# Reshaping an antibody against a cupin protein

The surface this antibody covers is mostly loops, with some strand and a little helix, and it mixes acidic and basic side chains with small nonpolar patches. It belongs to a cupin domain-containing protein from Actinomycetes.

Target sequence: MHIVEDSDTFTADSLADYRERLRTPGLSLGTYSIPAGAVDPQQPHTEDEVYICLRGRATLRGADADLPILPGTVAFVAAGEEHRFVDVEEDLVVVVAFGPAEYTNAGLAEGARS

Starting antibody Fv: VH: EVQLVESGGGLIQPGGSLRLSCVVSGFTYSRNHDSWIRQAPGKGLEWVSVILNEDITLYADSVKGRFTISRDSSQNTLYLQMNSLRAEDTAVYYCARTTQFGYAWGQGTLVTVSS VL: DIQMTQSPSPLSASVGDRVTITCQASQDSIFSLNWYQQKPGKAPKLLIHDASSLQAGVPSRFSGSGSGTDFTFTISSLQPEDIATYYCQQSLGGILTFGGGTKVEIK

Folding the sequences together gives this model.
Amino acid sequence: MHIVEDSDTFTADSLADYRERLRTPGLSLGTYSIPAGAVDPQQPHTEDEVYICLRGRATLRGADADLPILPGTVAFVAAGEEHRFVDVEEDLVVVVAFGPAEYTNAGLAEGARS
Amino acid sequence: EVQLVESGGGLIQPGGSLRLSCVVSGFTYSRNHDSWIRQAPGKGLEWVSVILNEDITLYADSVKGRFTISRDSSQNTLYLQMNSLRAEDTAVYYCARTTQFGYAWGQGTLVTVSS
Amino acid sequence: DIQMTQSPSPLSASVGDRVTITCQASQDSIFSLNWYQQKPGKAPKLLIHDASSLQAGVPSRFSGSGSGTDFTFTISSLQPEDIATYYCQQSLGGILTFGGGTKVEIK
Repeated sequence: MHIVEDSDTFTADSLADYRERLRTPGLSLGTYSIPAGAVDPQQPHTEDEVYICLRGRATLRGADADLPILPGTVAFVAAGEEHRFVDVEEDLVVVVAFGPAEYTNAGLAEGARS
Repeated sequence: EVQLVESGGGLIQPGGSLRLSCVVSGFTYSRNHDSWIRQAPGKGLEWVSVILNEDITLYADSVKGRFTISRDSSQNTLYLQMNSLRAEDTAVYYCARTTQFGYAWGQGTLVTVSS
Repeated sequence: DIQMTQSPSPLSASVGDRVTITCQASQDSIFSLNWYQQKPGKAPKLLIHDASSLQAGVPSRFSGSGSGTDFTFTISSLQPEDIATYYCQQSLGGILTFGGGTKVEIK
């Protein structure tokens, strides 16, 4: 067992920044930093994910709901579910965990055959 | 703002090999999804390959085992190694990179596979 | 397999006409959809991201709507410079899937 170092560090400059900190076959984890007022450009992921807000204030917008995001909020997003952070009012630091590791299922979402 | 420039296209015989390059300039994100897309003359757009954040690579069935996508450690140059080329690989090849509002595209490089 | 079906193809209209192009996915779930314009000899140009969000500098006569499997692209008043082929596109897991394209011509 070990400590996952720097998991609470704000790493963004002017744009949203994601830093992967841990990767195993069953799980990957990283830190997502979004400056206040910045756009979250993320696309749907092929794995289930959990967001743990450490700092900041924002809204997590999905297709059918808006969820308030504050320090201590834990939000679940299912594989393939559309979502983005919007209205980032304070610099956001969120731990993101994927189960299984991010992109494990990406080959299963293969596009149209040529 | 973000610019992509492909090179390396040309005329090649069936069974031959080419390597395409794509030079990316302008700042986007520290971790990008970079893709190759092709368009045969008079036809639609066809996805070919992608390299993801952790250098995970995916390929269209039509090119698996023949094409290899890669990029340098700075993520400023994207490559497509094309081996065992066939006539049906004739197309304009575009590179594309994710941006905060979708994708930025290059201007394309023509690959012609003909005897 | 994900397949995207665009209609009509081709399309002929007069300057000033309202033009509507539809895009339908073969699977129930499309989380974001983009629309591109491609003029002959040029790379595709992104007009609309996430079904309805207009790119900066794109004229307001272009719009997009839809959700689920059914999406619509509209030119409210066709202009001569809008002669092009239009493509819908989605991405999932990093894979890009394109519609077959709609060539818009002036009659």

All structures and outcomes here come from computational prediction, and none has been tested experimentally. Numbering runs sequentially along each chain, and residues labelled heavy or light are the antibody's. Each step is compared with the parent, the best design up to that point.

## Heavy Thr98 to Lys

In CDR-H3, heavy Thr98 only grazes target Gln43. What does changing it to Lys do?

Predicted affinity is higher, and the substitution is kept. Lysine packs against Gln43, probably because its longer chain spans a gap that threonine leaves open.

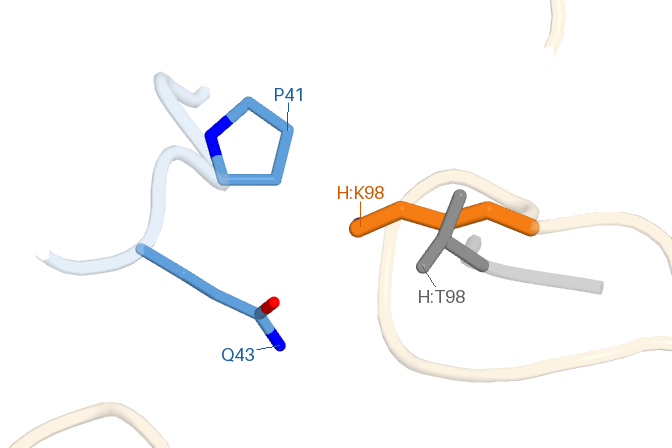
Heavy Thr98 to Lys beside target Pro41 and Gln43, with the old side chain gray, the new one orange and the target blue. Dashes in these pictures mark polar contacts in a single prediction; only those that persist from model to model count as bonds in the text.

## Light Gly93 to Ser

Light Gly93, in CDR-L3, brushes target Pro44, Thr46, Tyr103 and Ala106. How does serine fare here?

Predicted binding is improved, so serine joins the parent. It makes a backbone-to-backbone hydrogen bond with Pro44, bonds to both the backbone and side chain of Thr46, and packs on Tyr103. A small hydroxyl group seems well matched to this polar loop.

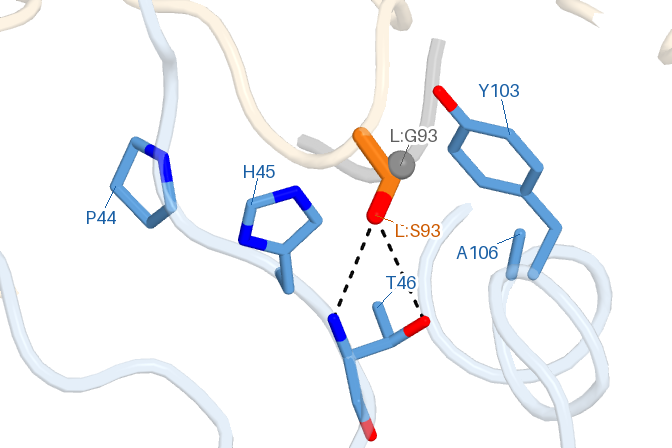
Light Gly93 to Ser with target Pro44, His45, Thr46, Tyr103 and Ala106.

## Light Ile30 to Leu, Ser32 to Asn and Ser93 to Asp

In CDR-L1, light Ile30 touches target Ala63 and bonds through its backbone to Glu82, while light Ser32 skims target Pro44 and Glu82. Light Ser93 holds the target's Thr46 loop. What if they become Leu, Asn and Asp?

Predicted affinity is much lower, and the parent stands. Leucine keeps the old contacts and asparagine adds a backbone bond to Glu82, but aspartate sits near target Glu47. Repulsion is plausible, though this step cannot single it out.

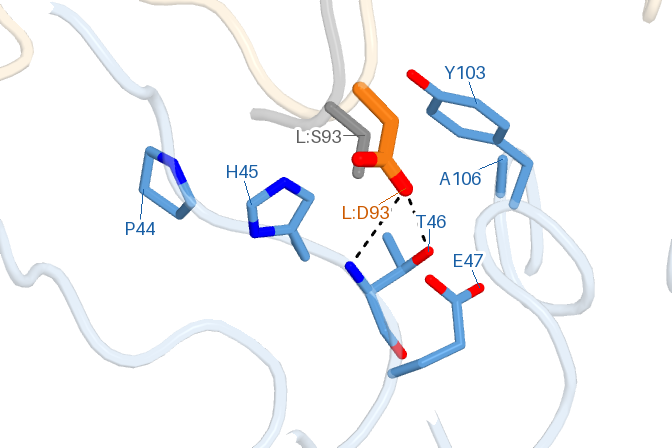
Light Ser93 to Asp with target Thr46, Glu47 and their neighbours.

## Heavy Leu52 to Pro and Phe101 to Tyr

Heavy Leu52, in CDR-H2, rests on target Tyr103, and heavy Phe101, in CDR-H3, on target Val39. What follows from Pro and Tyr, respectively?

The pair improves predicted binding and is carried forward. Both residues keep the same partners, so the contacts do not explain the gain, and neither can take the credit alone.

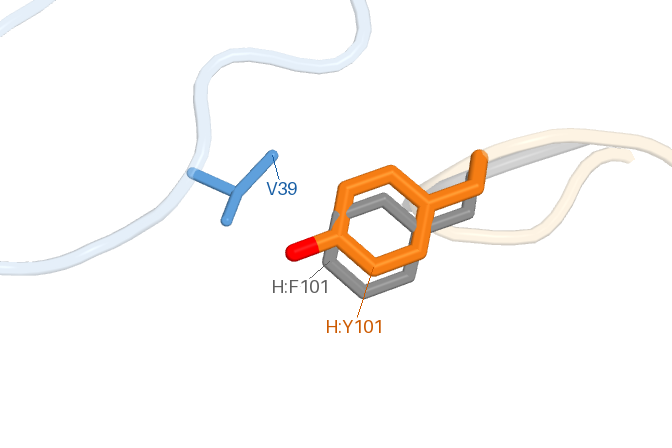
Heavy Phe101 to Tyr beside target Val39.

## Heavy Pro52 to Met

Heavy Pro52 now lies against target Tyr103. How does a flexible methionine compare?

Predicted binding is sharply reduced, and proline stays. Methionine still touches Tyr103, so the difference may lie in how proline's compact, rigid ring shapes the loop.

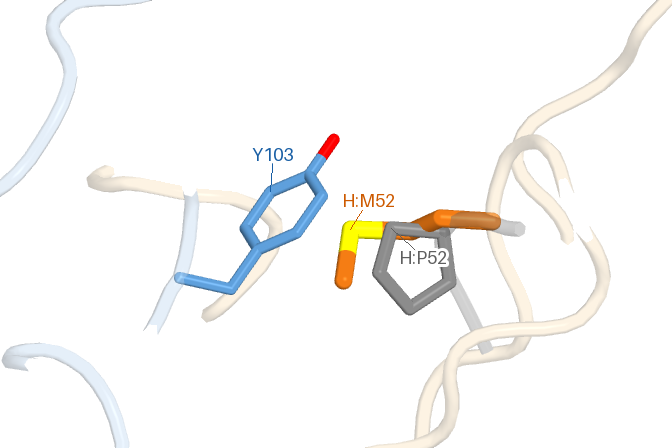
Heavy Pro52 to Met beside target Tyr103.

## Heavy Phe27 to Asp

Heavy Phe27, in CDR-H1, packs against target Leu15. What happens with aspartate?

Predicted affinity is lower, so phenylalanine remains. Aspartate makes no lasting contact with the target, as might be expected of a short, charged group facing a hydrocarbon side chain.

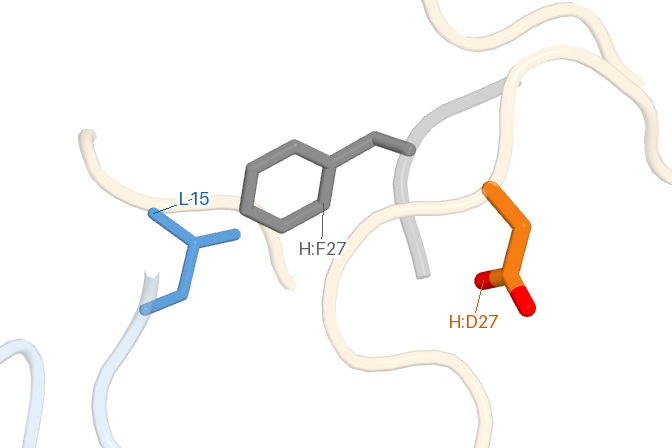
Heavy Phe27 to Asp beside target Leu15.

## Heavy His33 to Glu, Glu54 to Gln and Thr99 to Val

Heavy His33, in CDR-H1, lightly touches target Gln43 and Tyr103. Heavy Glu54 has no stable partner, and heavy Thr99 grazes target Pro41. What do Glu, Gln and Val bring, in that order?

Together they give higher predicted affinity and form the new parent. Heavy Glu33 hydrogen-bonds to target Gln43, heavy Gln54 packs on target Tyr103, and valine still only grazes Pro41. Heavy Lys98 trades Gln43 for Pro41, and light Ser93 gains a backbone bond to Gln43. The new contacts may help, as may removing a charge that started out near target Glu20, but their shares are unknown.

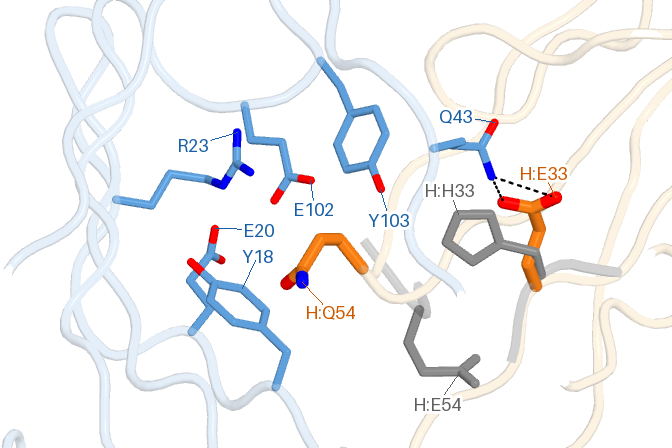
Heavy Glu54 to Gln and His33 to Glu, with the old binder laid onto the new pose, near target Glu20, Gln43 and Tyr103.

## Light Ser93 to Arg

Light Ser93 bonds to target Gln43, Pro44 and Thr46. With target Glu47 nearby, what does arginine do?

Predicted binding is greatly reduced, and the substitution is dropped. No reliable pose emerges, which suggests that arginine is too bulky here despite its complementary charge.

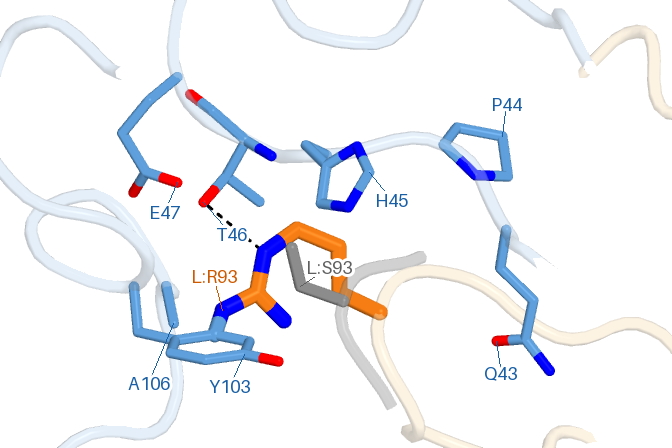
Light Ser93 to Arg with the target loop from Gln43 to Glu47.

## Heavy Leu58 to Phe, heavy Val99 to Ala and light Ser32 to Arg

Heavy Leu58 packs on target Ala106, heavy Val99 brushes target Pro41, and light Ser32 bonds to target Glu82 through backbone and side chain. How do Phe, Ala and Arg fare together?

The parent is retained, as predicted affinity is far lower. The antibody cannot be placed with confidence. The two larger residues may crowd the interface, but the cause is unresolved.

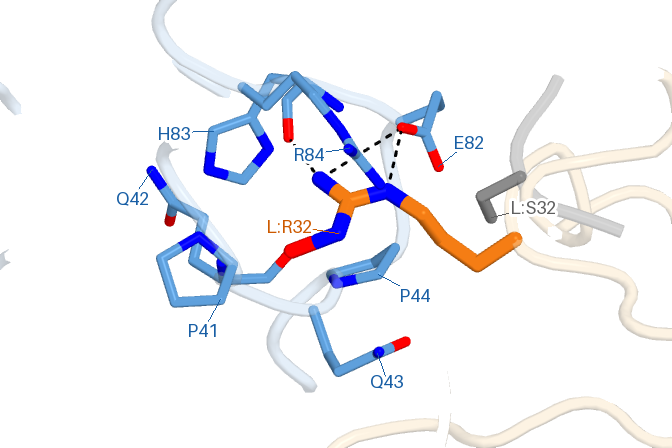
Light Ser32 to Arg near target Pro44, Glu82 and Arg84.

## Light Ser93 to Asp

Light Ser93 hydrogen-bonds along the target loop from Gln43 to Thr46. What does aspartate do on its own?

It greatly reduces predicted binding and is discarded. The bonds to Pro44 and Thr46 survive, but the one to Gln43 goes and the carboxylate lies near target Glu47. Repulsion likely outweighs what is preserved, here and perhaps in the earlier triple substitution.

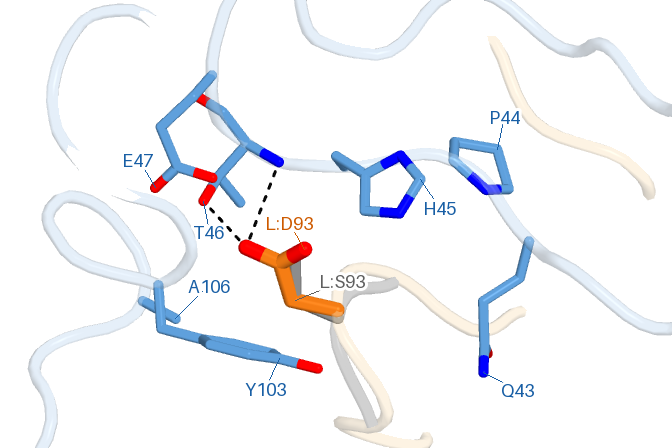
Light Ser93 to Asp with target Gln43, Pro44, Thr46 and Glu47.

## Light Ser29 to Ala, Ser32 to Asn and Leu92 to Lys

Light Ser29 skims target Ala63, Asp64 and Glu82, and light Ser32 bonds to Glu82. Light Leu92 covers target Pro44, His45 and Thr46. What comes of Ala, Asn and Lys?

Predicted affinity is much lower, and none is adopted. Alanine barely reaches Glu82. Lysine forms a salt bridge with target Glu110 but leaves His45, and asparagine loses the side-chain bond to Glu82. These losses may outweigh the new ion pair.

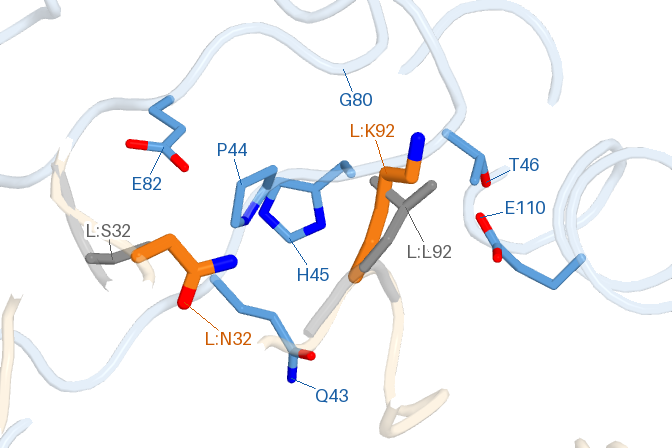
Light Leu92 to Lys and Ser32 to Asn near target Pro44, His45, Glu82 and Glu110.

## Light Leu92 to Tyr

Light Leu92 lies across target Pro44, His45 and Thr46. How does an aromatic ring compare?

Predicted binding is strongly reduced, so leucine stays. Tyrosine packs on target Pro44 and Gly80, giving up His45 and Thr46, and light Gln27 loses its bond to Gly80. Leucine's branched shape apparently fits this loop better.

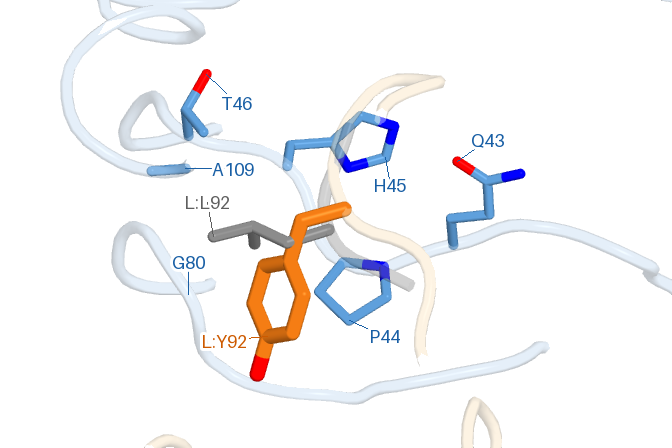
Light Leu92 to Tyr near target Pro44, His45, Thr46 and Gly80.

## Heavy Glu33 to His and Pro52 to Leu

Heavy Glu33 bonds to target Gln43, and heavy Pro52 rests on target Tyr103. What if both return to their starting residues?

Predicted affinity is lower, and the parent is unchanged. Leucine still packs on Tyr103, but histidine only brushes it and makes no bond to Gln43. At least one of Glu33 and Pro52 therefore appears to contribute.

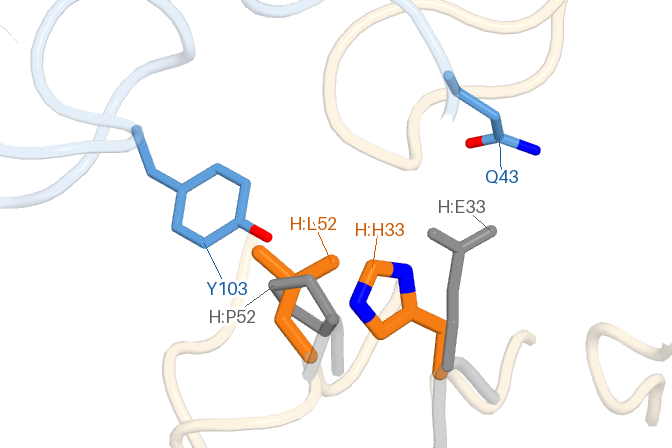
Heavy Pro52 to Leu and Glu33 to His with target Gln43 and Tyr103.

## Heavy Tyr103 to Gly, light Phe31 to Leu and light Ser91 to Glu

Heavy Tyr103 grazes target Gln43, and light Ser91 packs on it. Light Phe31 spreads over target Gly62, Ala63, Glu82 and His83. What do Gly at 103, Leu at 31 and Glu at 91 produce?

Predicted binding is heavily reduced, and the set is rejected. The pose shifts: glycine has no steady contact, leucine packs on target Pro44 instead, and glutamate stays against Gln43 while heavy Glu33 loses its bond there. Removing two rings may loosen the fit, though the effects cannot be separated.

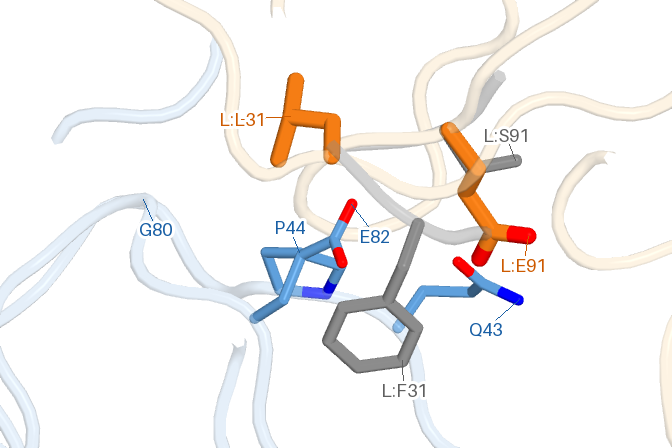
Light Phe31 to Leu and Ser91 to Glu, with the old binder laid onto the new pose, near target Gln43, Pro44 and Glu82.

## Heavy Pro52 to Asn

Heavy Pro52 packs on target Tyr103. What does a small polar residue do there?

With asparagine, predicted affinity is far lower, and proline is retained. The pose becomes uncertain. Since nonpolar methionine also fares poorly, proline's shape probably matters beyond its hydrophobicity.

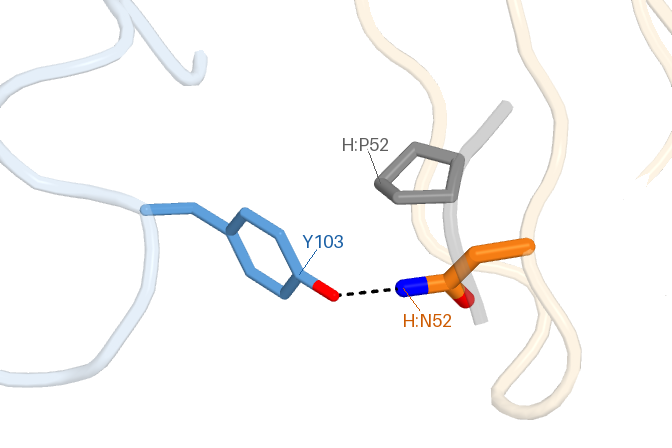
Heavy Pro52 to Asn beside target Tyr103.

## Heavy Phe27 to Arg

Heavy Phe27 sits against target Leu15. How does a long, positive side chain behave there?

Predicted binding is much reduced, and arginine is not kept. It reaches Leu15 and even hydrogen-bonds to target Ser14, so the contacts alone do not explain the drop. Taken with aspartate, this suggests a preference for an uncharged, hydrophobic residue.

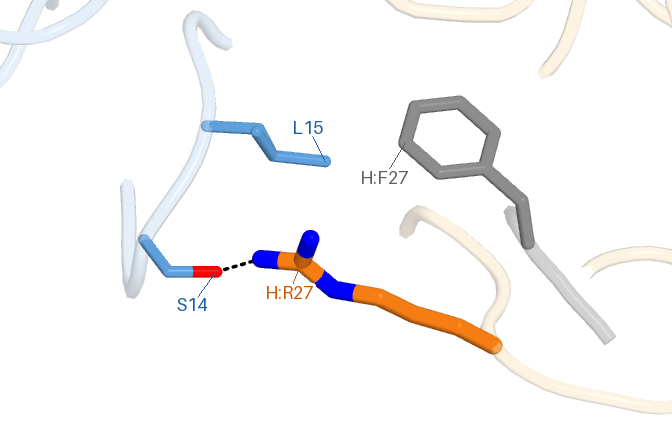
Heavy Phe27 to Arg with target Ser14 and Leu15.

## Light Ser29 to Met, Phe31 to Thr and Asp50 to Tyr

Light Ser29 skims target Ala63, Asp64 and Glu82, and light Phe31 covers target Gly62, Ala63, Glu82 and His83. Light Asp50, in CDR-L2, forms a salt bridge with target Arg84. What follows from Met, Thr and Tyr?

The result is much lower predicted affinity, and the parent stands. No dependable pose is found, plausibly because a broad ring contact and an ion pair are removed together.

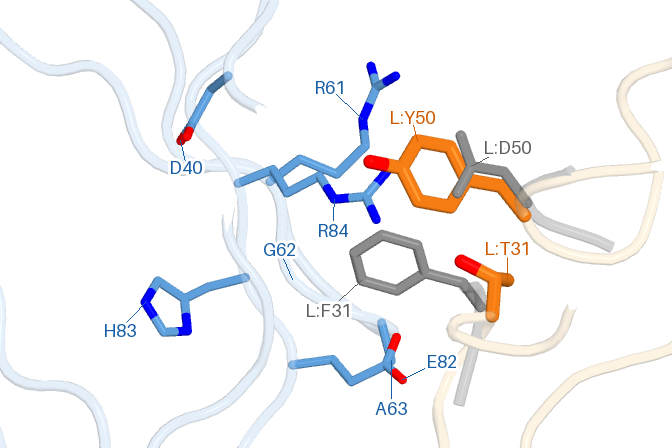
Light Phe31 to Thr and Asp50 to Tyr, laid onto the parent's pose, near target Ala63, Glu82, His83 and Arg84.

## Light Ser91 to Gly and Leu96 to Tyr

In CDR-L3, light Ser91 packs on target Gln43, while light Leu96 has no consistent partner. What do Gly and Tyr do, respectively?

Predicted binding is greatly reduced, and neither is kept. Tyrosine packs on target Leu108 and makes backbone bonds to Gly107 and Ala109, while glycine barely meets Gln43. The pose shifts, and the heavy chain loses its bonds to target Gln43 and Pro41, so the new contacts seem to come at the expense of established ones.

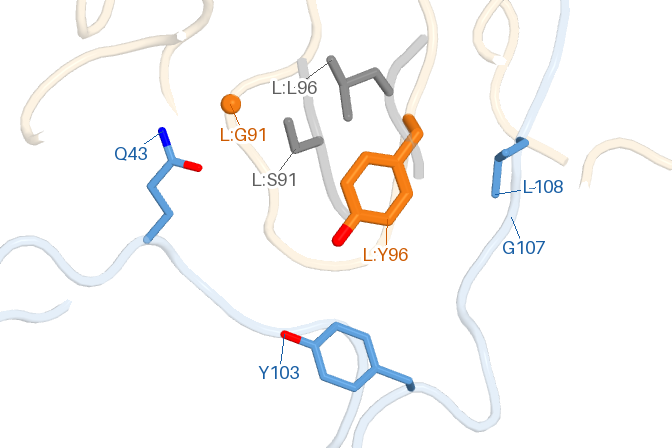
Light Leu96 to Tyr and Ser91 to Gly, with the old binder laid onto the new pose, near target Gln43, Gly107 and Leu108.

## What this target wants

The best design carries heavy Glu33, Pro52, Gln54, Lys98, Val99 and Tyr101, together with light Ser93. Its predicted affinity is much higher than the starting antibody's, and its interface is modelled with confidence.

Final antibody Fv: VH: EVQLVESGGGLIQPGGSLRLSCVVSGFTYSRNEDSWIRQAPGKGLEWVSVIPNQDITLYADSVKGRFTISRDSSQNTLYLQMNSLRAEDTAVYYCARKVQYGYAWGQGTLVTVSS VL: DIQMTQSPSPLSASVGDRVTITCQASQDSIFSLNWYQQKPGKAPKLLIHDASSLQAGVPSRFSGSGSGTDFTFTISSLQPEDIATYYCQQSLSGILTFGGGTKVEIK

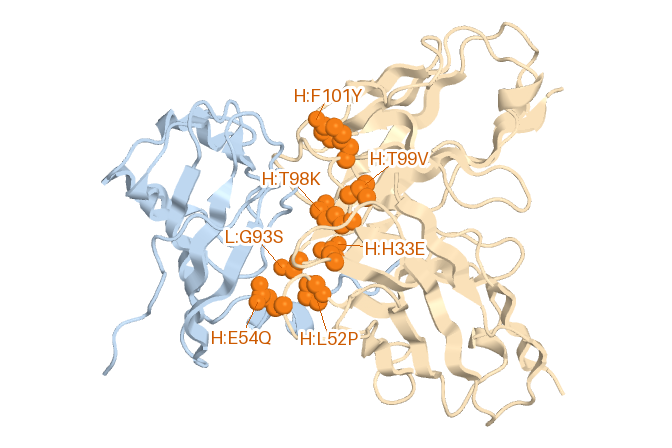
The final complex, with the target pale blue, the antibody pale orange and the side chains that differ from the start as orange spheres.

The predictions favor a close, hydrogen-bonded fit along the target loop from Pro41 to Thr46. Single substitutions support a small, neutral serine at light 93, a branched leucine at light 92 and a long lysine at heavy 98. They also favor a compact proline at heavy 52 against target Tyr103 and a hydrophobic ring at heavy 27 against target Leu15.

Other preferences rest on combined substitutions and are less certain: heavy Glu33 bonding to target Gln43, neutral heavy Gln54 on target Tyr103, light Phe31 and Ser32 around target Glu82, and light Asp50 paired with target Arg84.

The predictions argue against acid or bulk at light 93, charge at heavy 27, and new contacts that pull the antibody away from its hold on the target's Gln43 loop.